A minibinder for a bacterial stress responsive A/B barrel domain

The starting design is a 64-residue minibinder that rests a helix, the edge of its first strand and its tail against a bacterial stress responsive A/B barrel domain. The structures described here, and every effect on binding, come from computer prediction, with no bench experiment behind them.

The target sequence: MKPFLALLGLAMLTALPNLSAADSIGRFRHVVLFKFKDGTTPDQIAKVESEFRKLPSQIDAIIDFEWGTSQTVEVELAQGYTHCFLVTFQDKSGLQTYLPHPAHTAFVDLVKPLLDQVHVLDYVSSR

The starting binder: DLDDRYPKAYDGKDRNGNPVRIYQDDDDYLVFDRNRRLLYRADSFEELYDFFEDNGFHFLYFGI

Predicted structure:
Amino acid sequence: MKPFLALLGLAMLTALPNLSAADSIGRFRHVVLFKFKDGTTPDQIAKVESEFRKLPSQIDAIIDFEWGTSQTVEVELAQGYTHCFLVTFQDKSGLQTYLPHPAHTAFVDLVKPLLDQVHVLDYVSSR
Amino acid sequence: DLDDRYPKAYDGKDRNGNPVRIYQDDDDYLVFDRNRRLLYRADSFEELYDFFEDNGFHFLYFGI
Repeated sequence: MKPFLALLGLAMLTALPNLSAADSIGRFRHVVLFKFKDGTTPDQIAKVESEFRKLPSQIDAIIDFEWGTSQTVEVELAQGYTHCFLVTFQDKSGLQTYLPHPAHTAFVDLVKPLLDQVHVLDYVSSR
Repeated sequence: DLDDRYPKAYDGKDRNGNPVRIYQDDDDYLVFDRNRRLLYRADSFEELYDFFEDNGFHFLYFGI
């Protein structure tokens, strides 16, 4: 680790333009939770995982993407949801580009028959 | 039949939880109730989205 690079980074932070807030505040977060039907195979789930992970490279409106499987200690609070995907857009217009995009609609066709339940939470980032 | 006429269709619900179906023809979106009555026609997805948001409609699966 080079301390001179850290010092330059700190100096850059003190001189950053006012627009750094536009990269953080006001981002549109699209949270998707999946609960799969009983009998959904590991291969089917792996296919859903891999196809969702491709969307960021296929849809320019996606500026960040993260996912994971439930590690909830109090399993009843997870309510059978096993997968969480966090899709980030610059603003609501990004979501409006994403939803009708052919890559997204193809993904929906893939996952829809495998879902017992889906939960979606959209919010504008406060920070 | 509407499903034969429009190869792209999506599902949603109205404010009261009643099913609606959205048919896409190029950039046009046609929203029908369960009795096949046209509720709304949008000339863009943004217009469709705004109508859904303003009127308490929501997408099923399409909103993933």

On the binder's helix, Phe45, Glu46 and Tyr49 cover a helical stretch of the target from Lys92 to Pro100, and Glu53 forms a salt bridge with Lys92. From the binder's first strand, Tyr10 leans on the target's Thr105 and Asp11 pairs with its Lys112.

In the binder's tail, Tyr61 lies against the target's Lys112, Leu115 and Val118, and Phe62 against Leu99, Pro100 and Thr105. The binder's terminal Ile64 reaches the target's sheet, touching Phe34 and Val118, while its backbone hydrogen bonds to His30 and Tyr98. All mutations below are in the binder, and each mutant is made from the best design so far and compared with it.

Changing glutamate 46 to arginine leaves predicted affinity about where it was. The glutamate rests against the target's Gln96, and the arginine hydrogen bonds to that same residue. Glutamine is neutral and can partner either charge, which may be why the reversal matters so little. Glu46 stays.

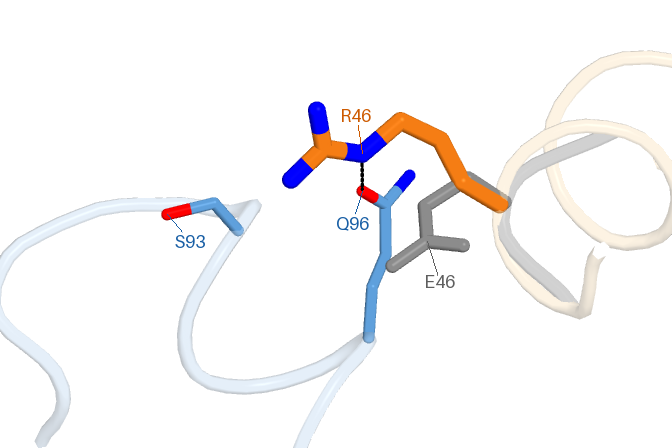
Glutamate 46 to arginine near the target's Ser93 and Gln96, with the old side chain in gray, the new one in orange and target residues in blue. Each close-up shows one of several predicted models, with close polar atoms joined by dashes; a bond that most other predictions lack is treated as absent in the text.

Mutating tyrosine 29 to methionine is predicted to diminish binding. The tyrosine, on the binder's third strand, only grazes the target's Pro100, and with methionine the model cannot place the binder with confidence. So faint a contact hardly explains the loss, though a flat ring may suit proline, or support the binder's fold, better than a flexible chain does. The mutation is dropped.

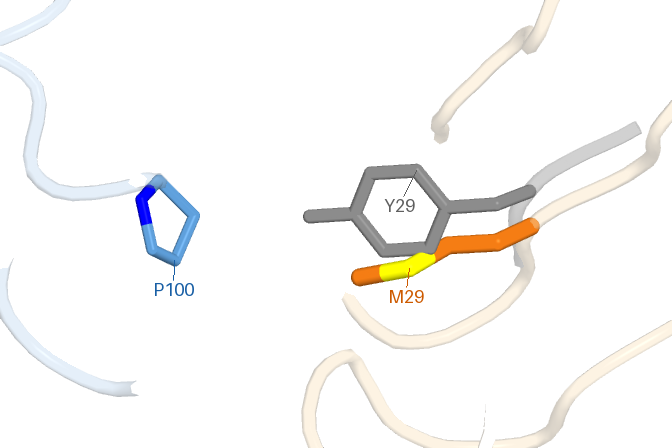
Tyrosine 29 to methionine, shown with the target's Pro100.

With phenylalanine 45 changed to glutamine, the mutant scores far below the starting design. The phenylalanine sits against the target's Gln96, Leu99 and Pro100, whereas the glutamine version has no dependable binding position. A polar amide is probably poor cover for the greasy surface of leucine and proline, and Phe45 is retained.

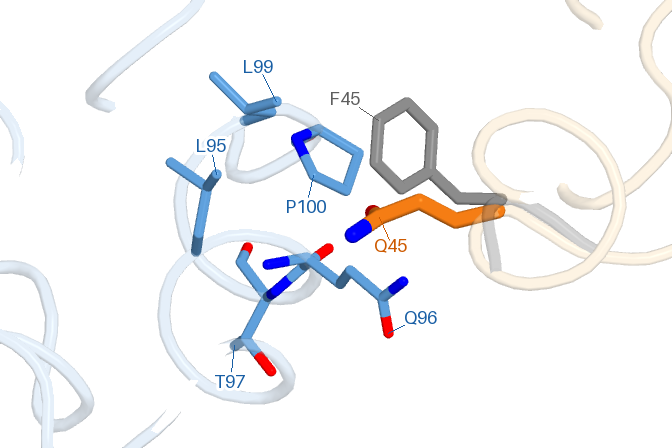
Phenylalanine 45 to glutamine, laid onto the earlier design's pose, with the target's Leu95, Gln96, Thr97, Leu99 and Pro100.

Taking phenylalanine 45 to tyrosine makes little difference to predicted binding. The ring still meets the target's Gln96 and Pro100 and adds a hydrogen bond to Gln96, but it gives up Leu99.

Neighboring binder residues adjust as well. Tyr49 trades its packing against Lys92 and Leu95 for a hydrogen bond to Lys92, Glu46 leaves Gln96, and Ile64 picks up the target's Phe107. The gains and losses seem to cancel, and the starting design remains the best so far.

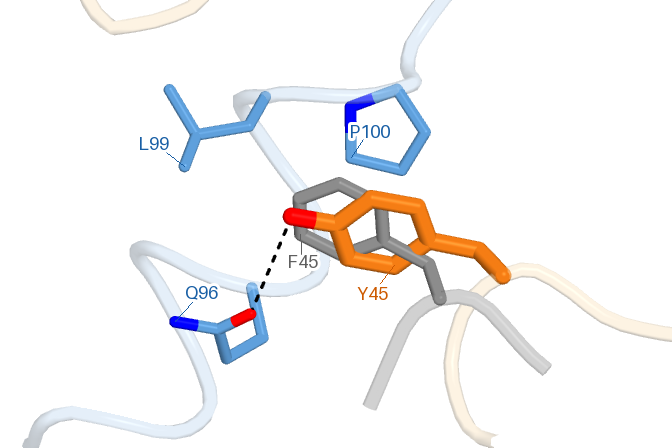
Phenylalanine 45 to tyrosine beside the target's Gln96, Leu99 and Pro100.

Combining phenylalanine 45 to lysine, glutamate 53 to arginine and tyrosine 61 to phenylalanine produces a large predicted loss. No reliable pose emerges, so the new contacts are unknown. Lysine puts a charge where a ring covered the target's Leu99, arginine replaces the partner of Lys92 with a like charge, and position 61 loses its hydroxyl near Lys112. The blame cannot be divided among them, and none is kept.

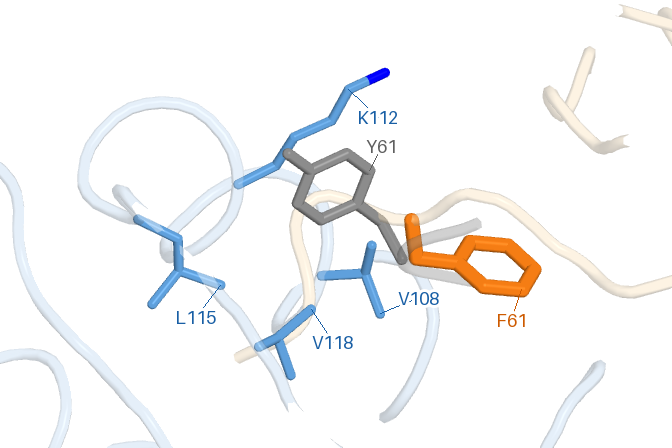
Tyrosine 61 to phenylalanine, laid onto the earlier design's pose, with the target's Val108, Lys112, Leu115 and Val118.

Predicted affinity increases when phenylalanine 62 becomes leucine. Where the ring pressed on the target's Leu99, Pro100 and Thr105, the leucine only brushes Leu99, His104, Thr105 and Val108. The binder's Tyr61 also slips away from Leu115 and Val118.

These lighter contacts do not account for the gain. Perhaps a smaller hydrophobic side chain fits the tail into this space more easily. The Leu62 mutant becomes the best design so far.

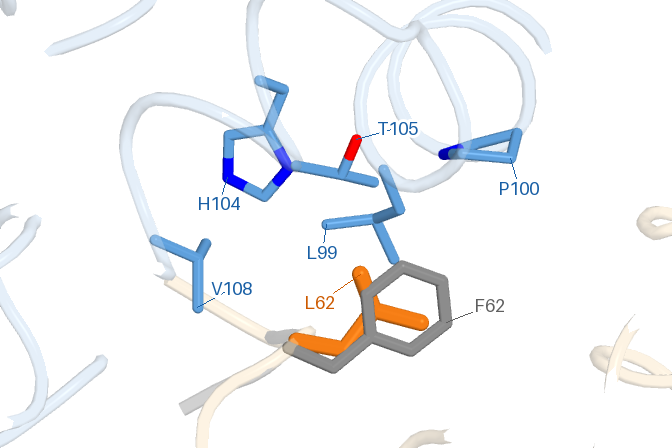
Phenylalanine 62 to leucine among the target's Leu99, Pro100, His104, Thr105 and Val108.

Together, glycine 12 to alanine, leucine 30 to valine and histidine 58 to glutamine are predicted to stabilize the complex. These positions lie in the binder's first strand, its third strand and a loop, and none keeps a lasting contact with the target before or after.

The visible change is at the binder's Tyr61, which settles back onto the target's Leu115 and Val118. That suggests an indirect effect on how the binder holds its tail, although no single mutation can be credited. All three are carried forward.

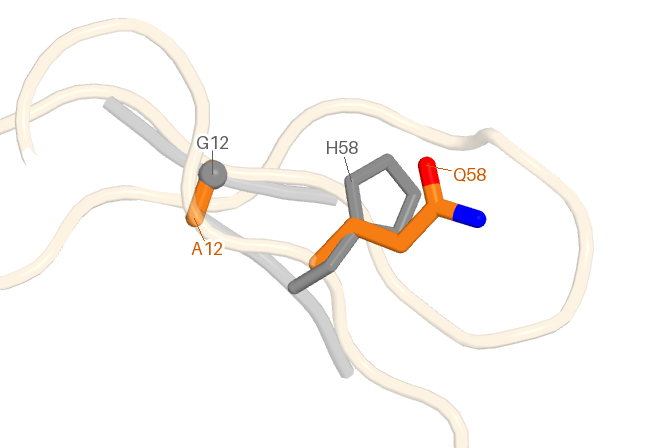
Glycine 12 to alanine and histidine 58 to glutamine, with no target residue close enough to be drawn.

Replacing tyrosine 29 with tryptophan brings a predicted gain. The tyrosine's glancing touch on the target's Pro100 becomes proper packing. Proline rings sit well against aromatic faces, and the broader indole probably spans a gap that tyrosine could not. That reading also fits the loss with methionine, which has no ring to offer. Trp29 joins the best design so far.

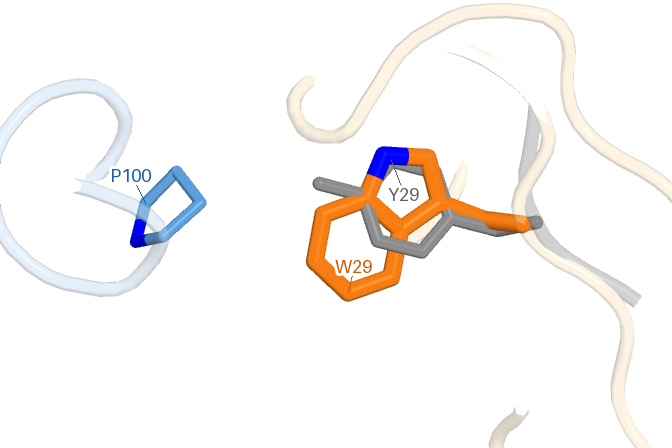
Tyrosine 29 to tryptophan next to the target's Pro100.

A mutant carrying tyrosine 49 to glycine, tyrosine 61 to phenylalanine and isoleucine 64 to tyrosine scores far below that design, and the model finds no trustworthy arrangement for it. Glycine removes the side chain that covered the target's Lys92, Leu95, Gln96 and Leu99, and it tends to loosen helices. At the tail, a bulkier residue 64 could crowd Phe34 and Val118 or disturb the backbone bonds to His30 and Tyr98. Any of the mutations could contribute, and the set is discarded.

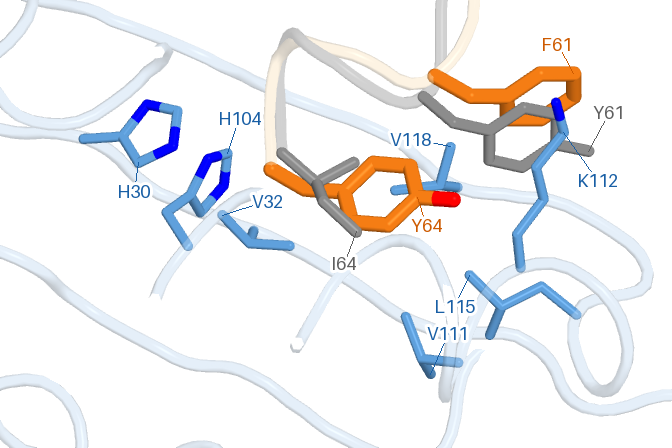
Isoleucine 64 to tyrosine and tyrosine 61 to phenylalanine, with the target's His30, Val32, His104, Val111, Lys112, Leu115 and Val118.

Swapping tyrosine 10 for phenylalanine is roughly neutral for predicted binding. Either ring lies against the target's Thr105, so the hydroxyl appears to add little. The binder keeps Tyr10.

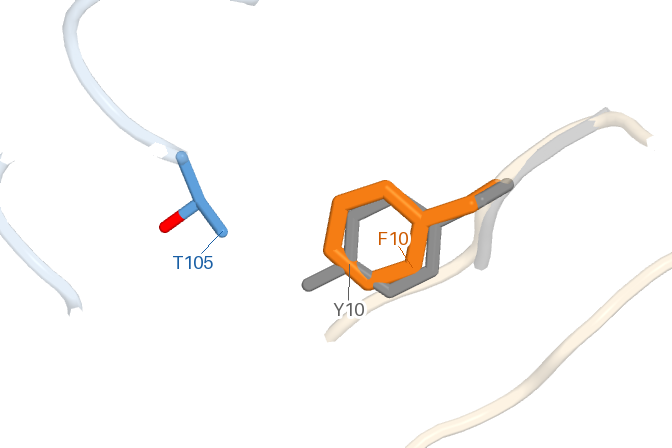
Tyrosine 10 to phenylalanine beside the target's Thr105.

Arginine 36 to aspartate scores about level with the best design so far. Neither side chain makes steady contact with the target from this binder loop, which probably explains why the charge can flip without consequence. The mutation is not adopted.

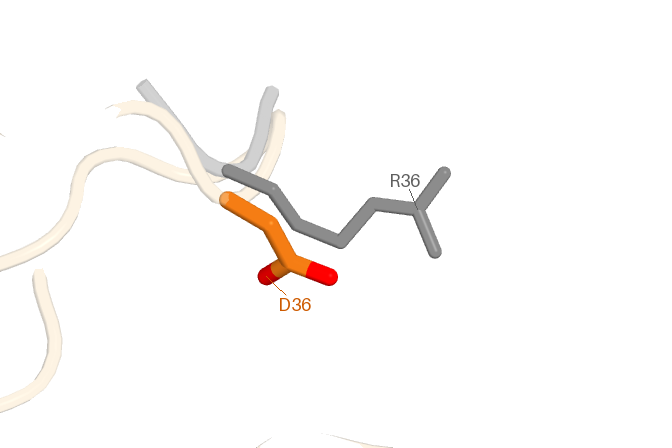
Arginine 36 to aspartate, with no target residue near enough to be drawn.

Predicted affinity also holds steady when the binder's arginine 34 becomes glutamate. This loop position has no persistent partner on the target with either residue, and a more negative surface here brings no evident benefit. Arg34 remains.

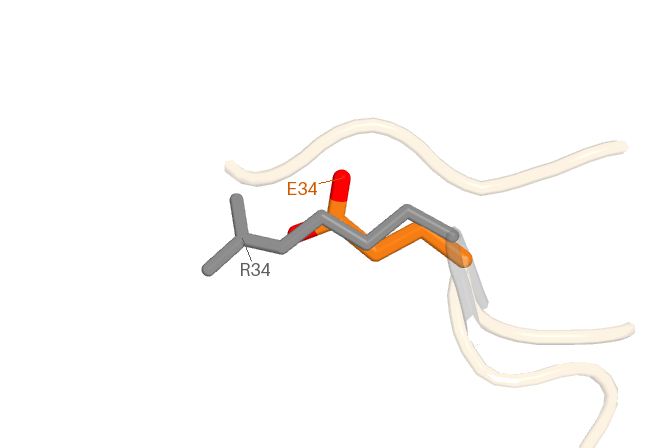
Arginine 34 to glutamate, with no target residue within drawing range.

Making phenylalanine 45 to isoleucine, tyrosine 49 to histidine and tyrosine 61 to phenylalanine at once is predicted to destabilize the complex severely. Ile45 keeps the target's Gln96 and Pro100 but loses Leu99. His49 stays against Lys92 and Gln96, hydrogen bonding to the latter, but lets go of Leu95 and Leu99. Phe61 holds only Lys112, without Leu115 or Val118.

Elsewhere, the binder's Asp50 gains a salt bridge to Lys92, and its Phe59 and Leu62 pack against Leu99. These additions apparently cannot replace the hydrophobic coverage lost at the mutated positions, though the separate effects are unknown. The mutant is set aside.

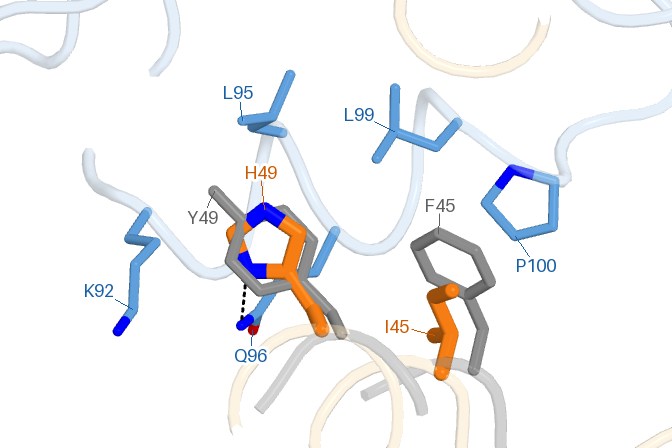
Tyrosine 49 to histidine and phenylalanine 45 to isoleucine, with the target's Lys92, Leu95, Gln96, Leu99 and Pro100.

On its own, phenylalanine 45 to arginine gives a steep predicted loss. The ring's contacts with the target's Gln96, Leu99 and Pro100 give way to an uncertain pose. Arginine is long, but its charged tip prefers water and is likely costly to bury against this patch. Phe45 stays in place.

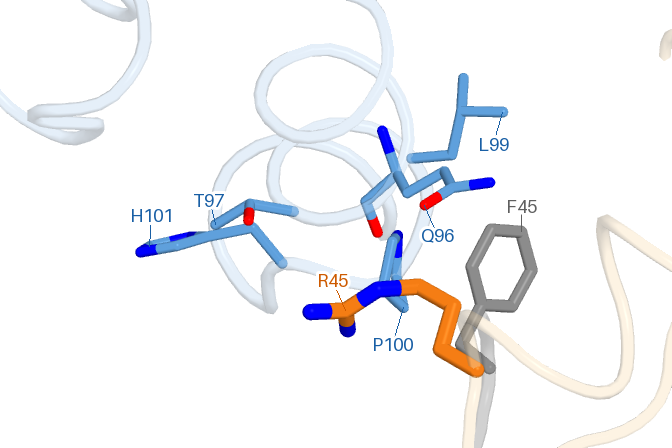
Phenylalanine 45 to arginine, laid onto the earlier design's pose, with the target's Gln96, Thr97, Leu99, Pro100 and His101.

Predicted affinity decreases sharply with tyrosine 49 to tryptophan. The indole touches the target's Lys92, Leu95, Gln96 and Leu99 just as tyrosine does, but a hydrogen bond from the binder's Asp50 to Gln96 disappears. That alone seems too little for such a drop. The larger ring may fit awkwardly between the helices, and Tyr49 is kept.

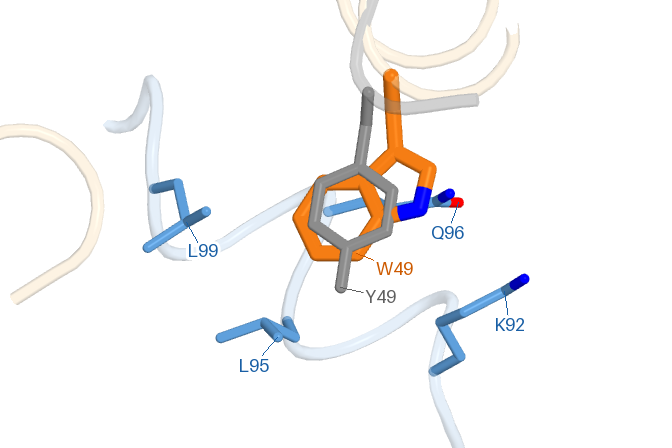
Tyrosine 49 to tryptophan against the target's Lys92, Leu95, Gln96 and Leu99.

Changing phenylalanine 45 to glutamate is predicted to diminish binding greatly. The model no longer settles on a position for the binder, so nothing dependable replaces the ring on the target's Gln96, Leu99 and Pro100. Since glutamine and arginine fare much the same while tyrosine is tolerated, the likely problem is the missing nonpolar ring, whatever the charge. This mutation is dropped too.

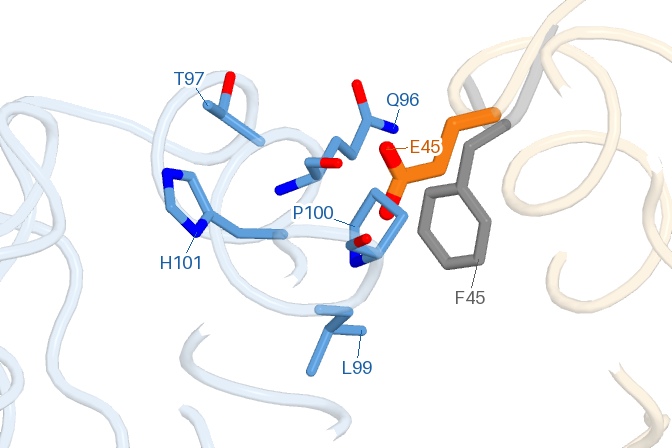
Phenylalanine 45 to glutamate, laid onto the earlier design's pose, with the target's Gln96, Thr97, Leu99, Pro100 and His101.

The best design overall carries glycine 12 to alanine, tyrosine 29 to tryptophan, leucine 30 to valine, histidine 58 to glutamine and phenylalanine 62 to leucine. It scores far above the starting design, and its interface is predicted with confidence.

The final binder: DLDDRYPKAYDAKDRNGNPVRIYQDDDDWVVFDRNRRLLYRADSFEELYDFFEDNGFQFLYLGI

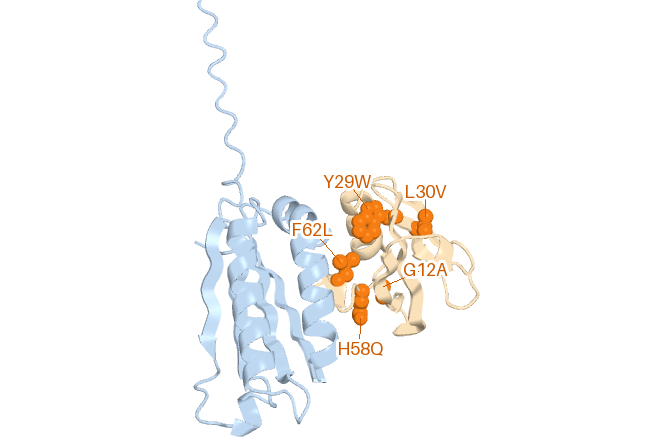
The whole final complex, with the target in pale blue, the binder in pale orange and side chains that differ from the start as orange spheres.

For this target, the predictions favor aromatic cover over Leu95, Leu99 and Pro100, with each ring sized to its site. On the binder, that means phenylalanine or tyrosine at 45, tyrosine at 49 and tryptophan at 29. Leucine is preferred to phenylalanine at 62, and either tyrosine or phenylalanine serves at 10. Ala12, Val30 and Gln58 are favored as a set.

The best model also holds the binder's Tyr61 against the target's Lys112, Leu115 and Val118, and Ile64 against its sheet. Around the edge, the binder's Asp11 and Glu53 pair with Lys112 and Lys92, and Asp50 bonds to Gln96, though none of these five binder residues is mutated alone. Charge reversals at binder positions 34, 36 and 46 offer little. The changes to avoid, by these predictions, are a charged residue or glutamine at 45, methionine at 29, tryptophan at 49, and combinations that strip the binder's helix of its aromatic side chains.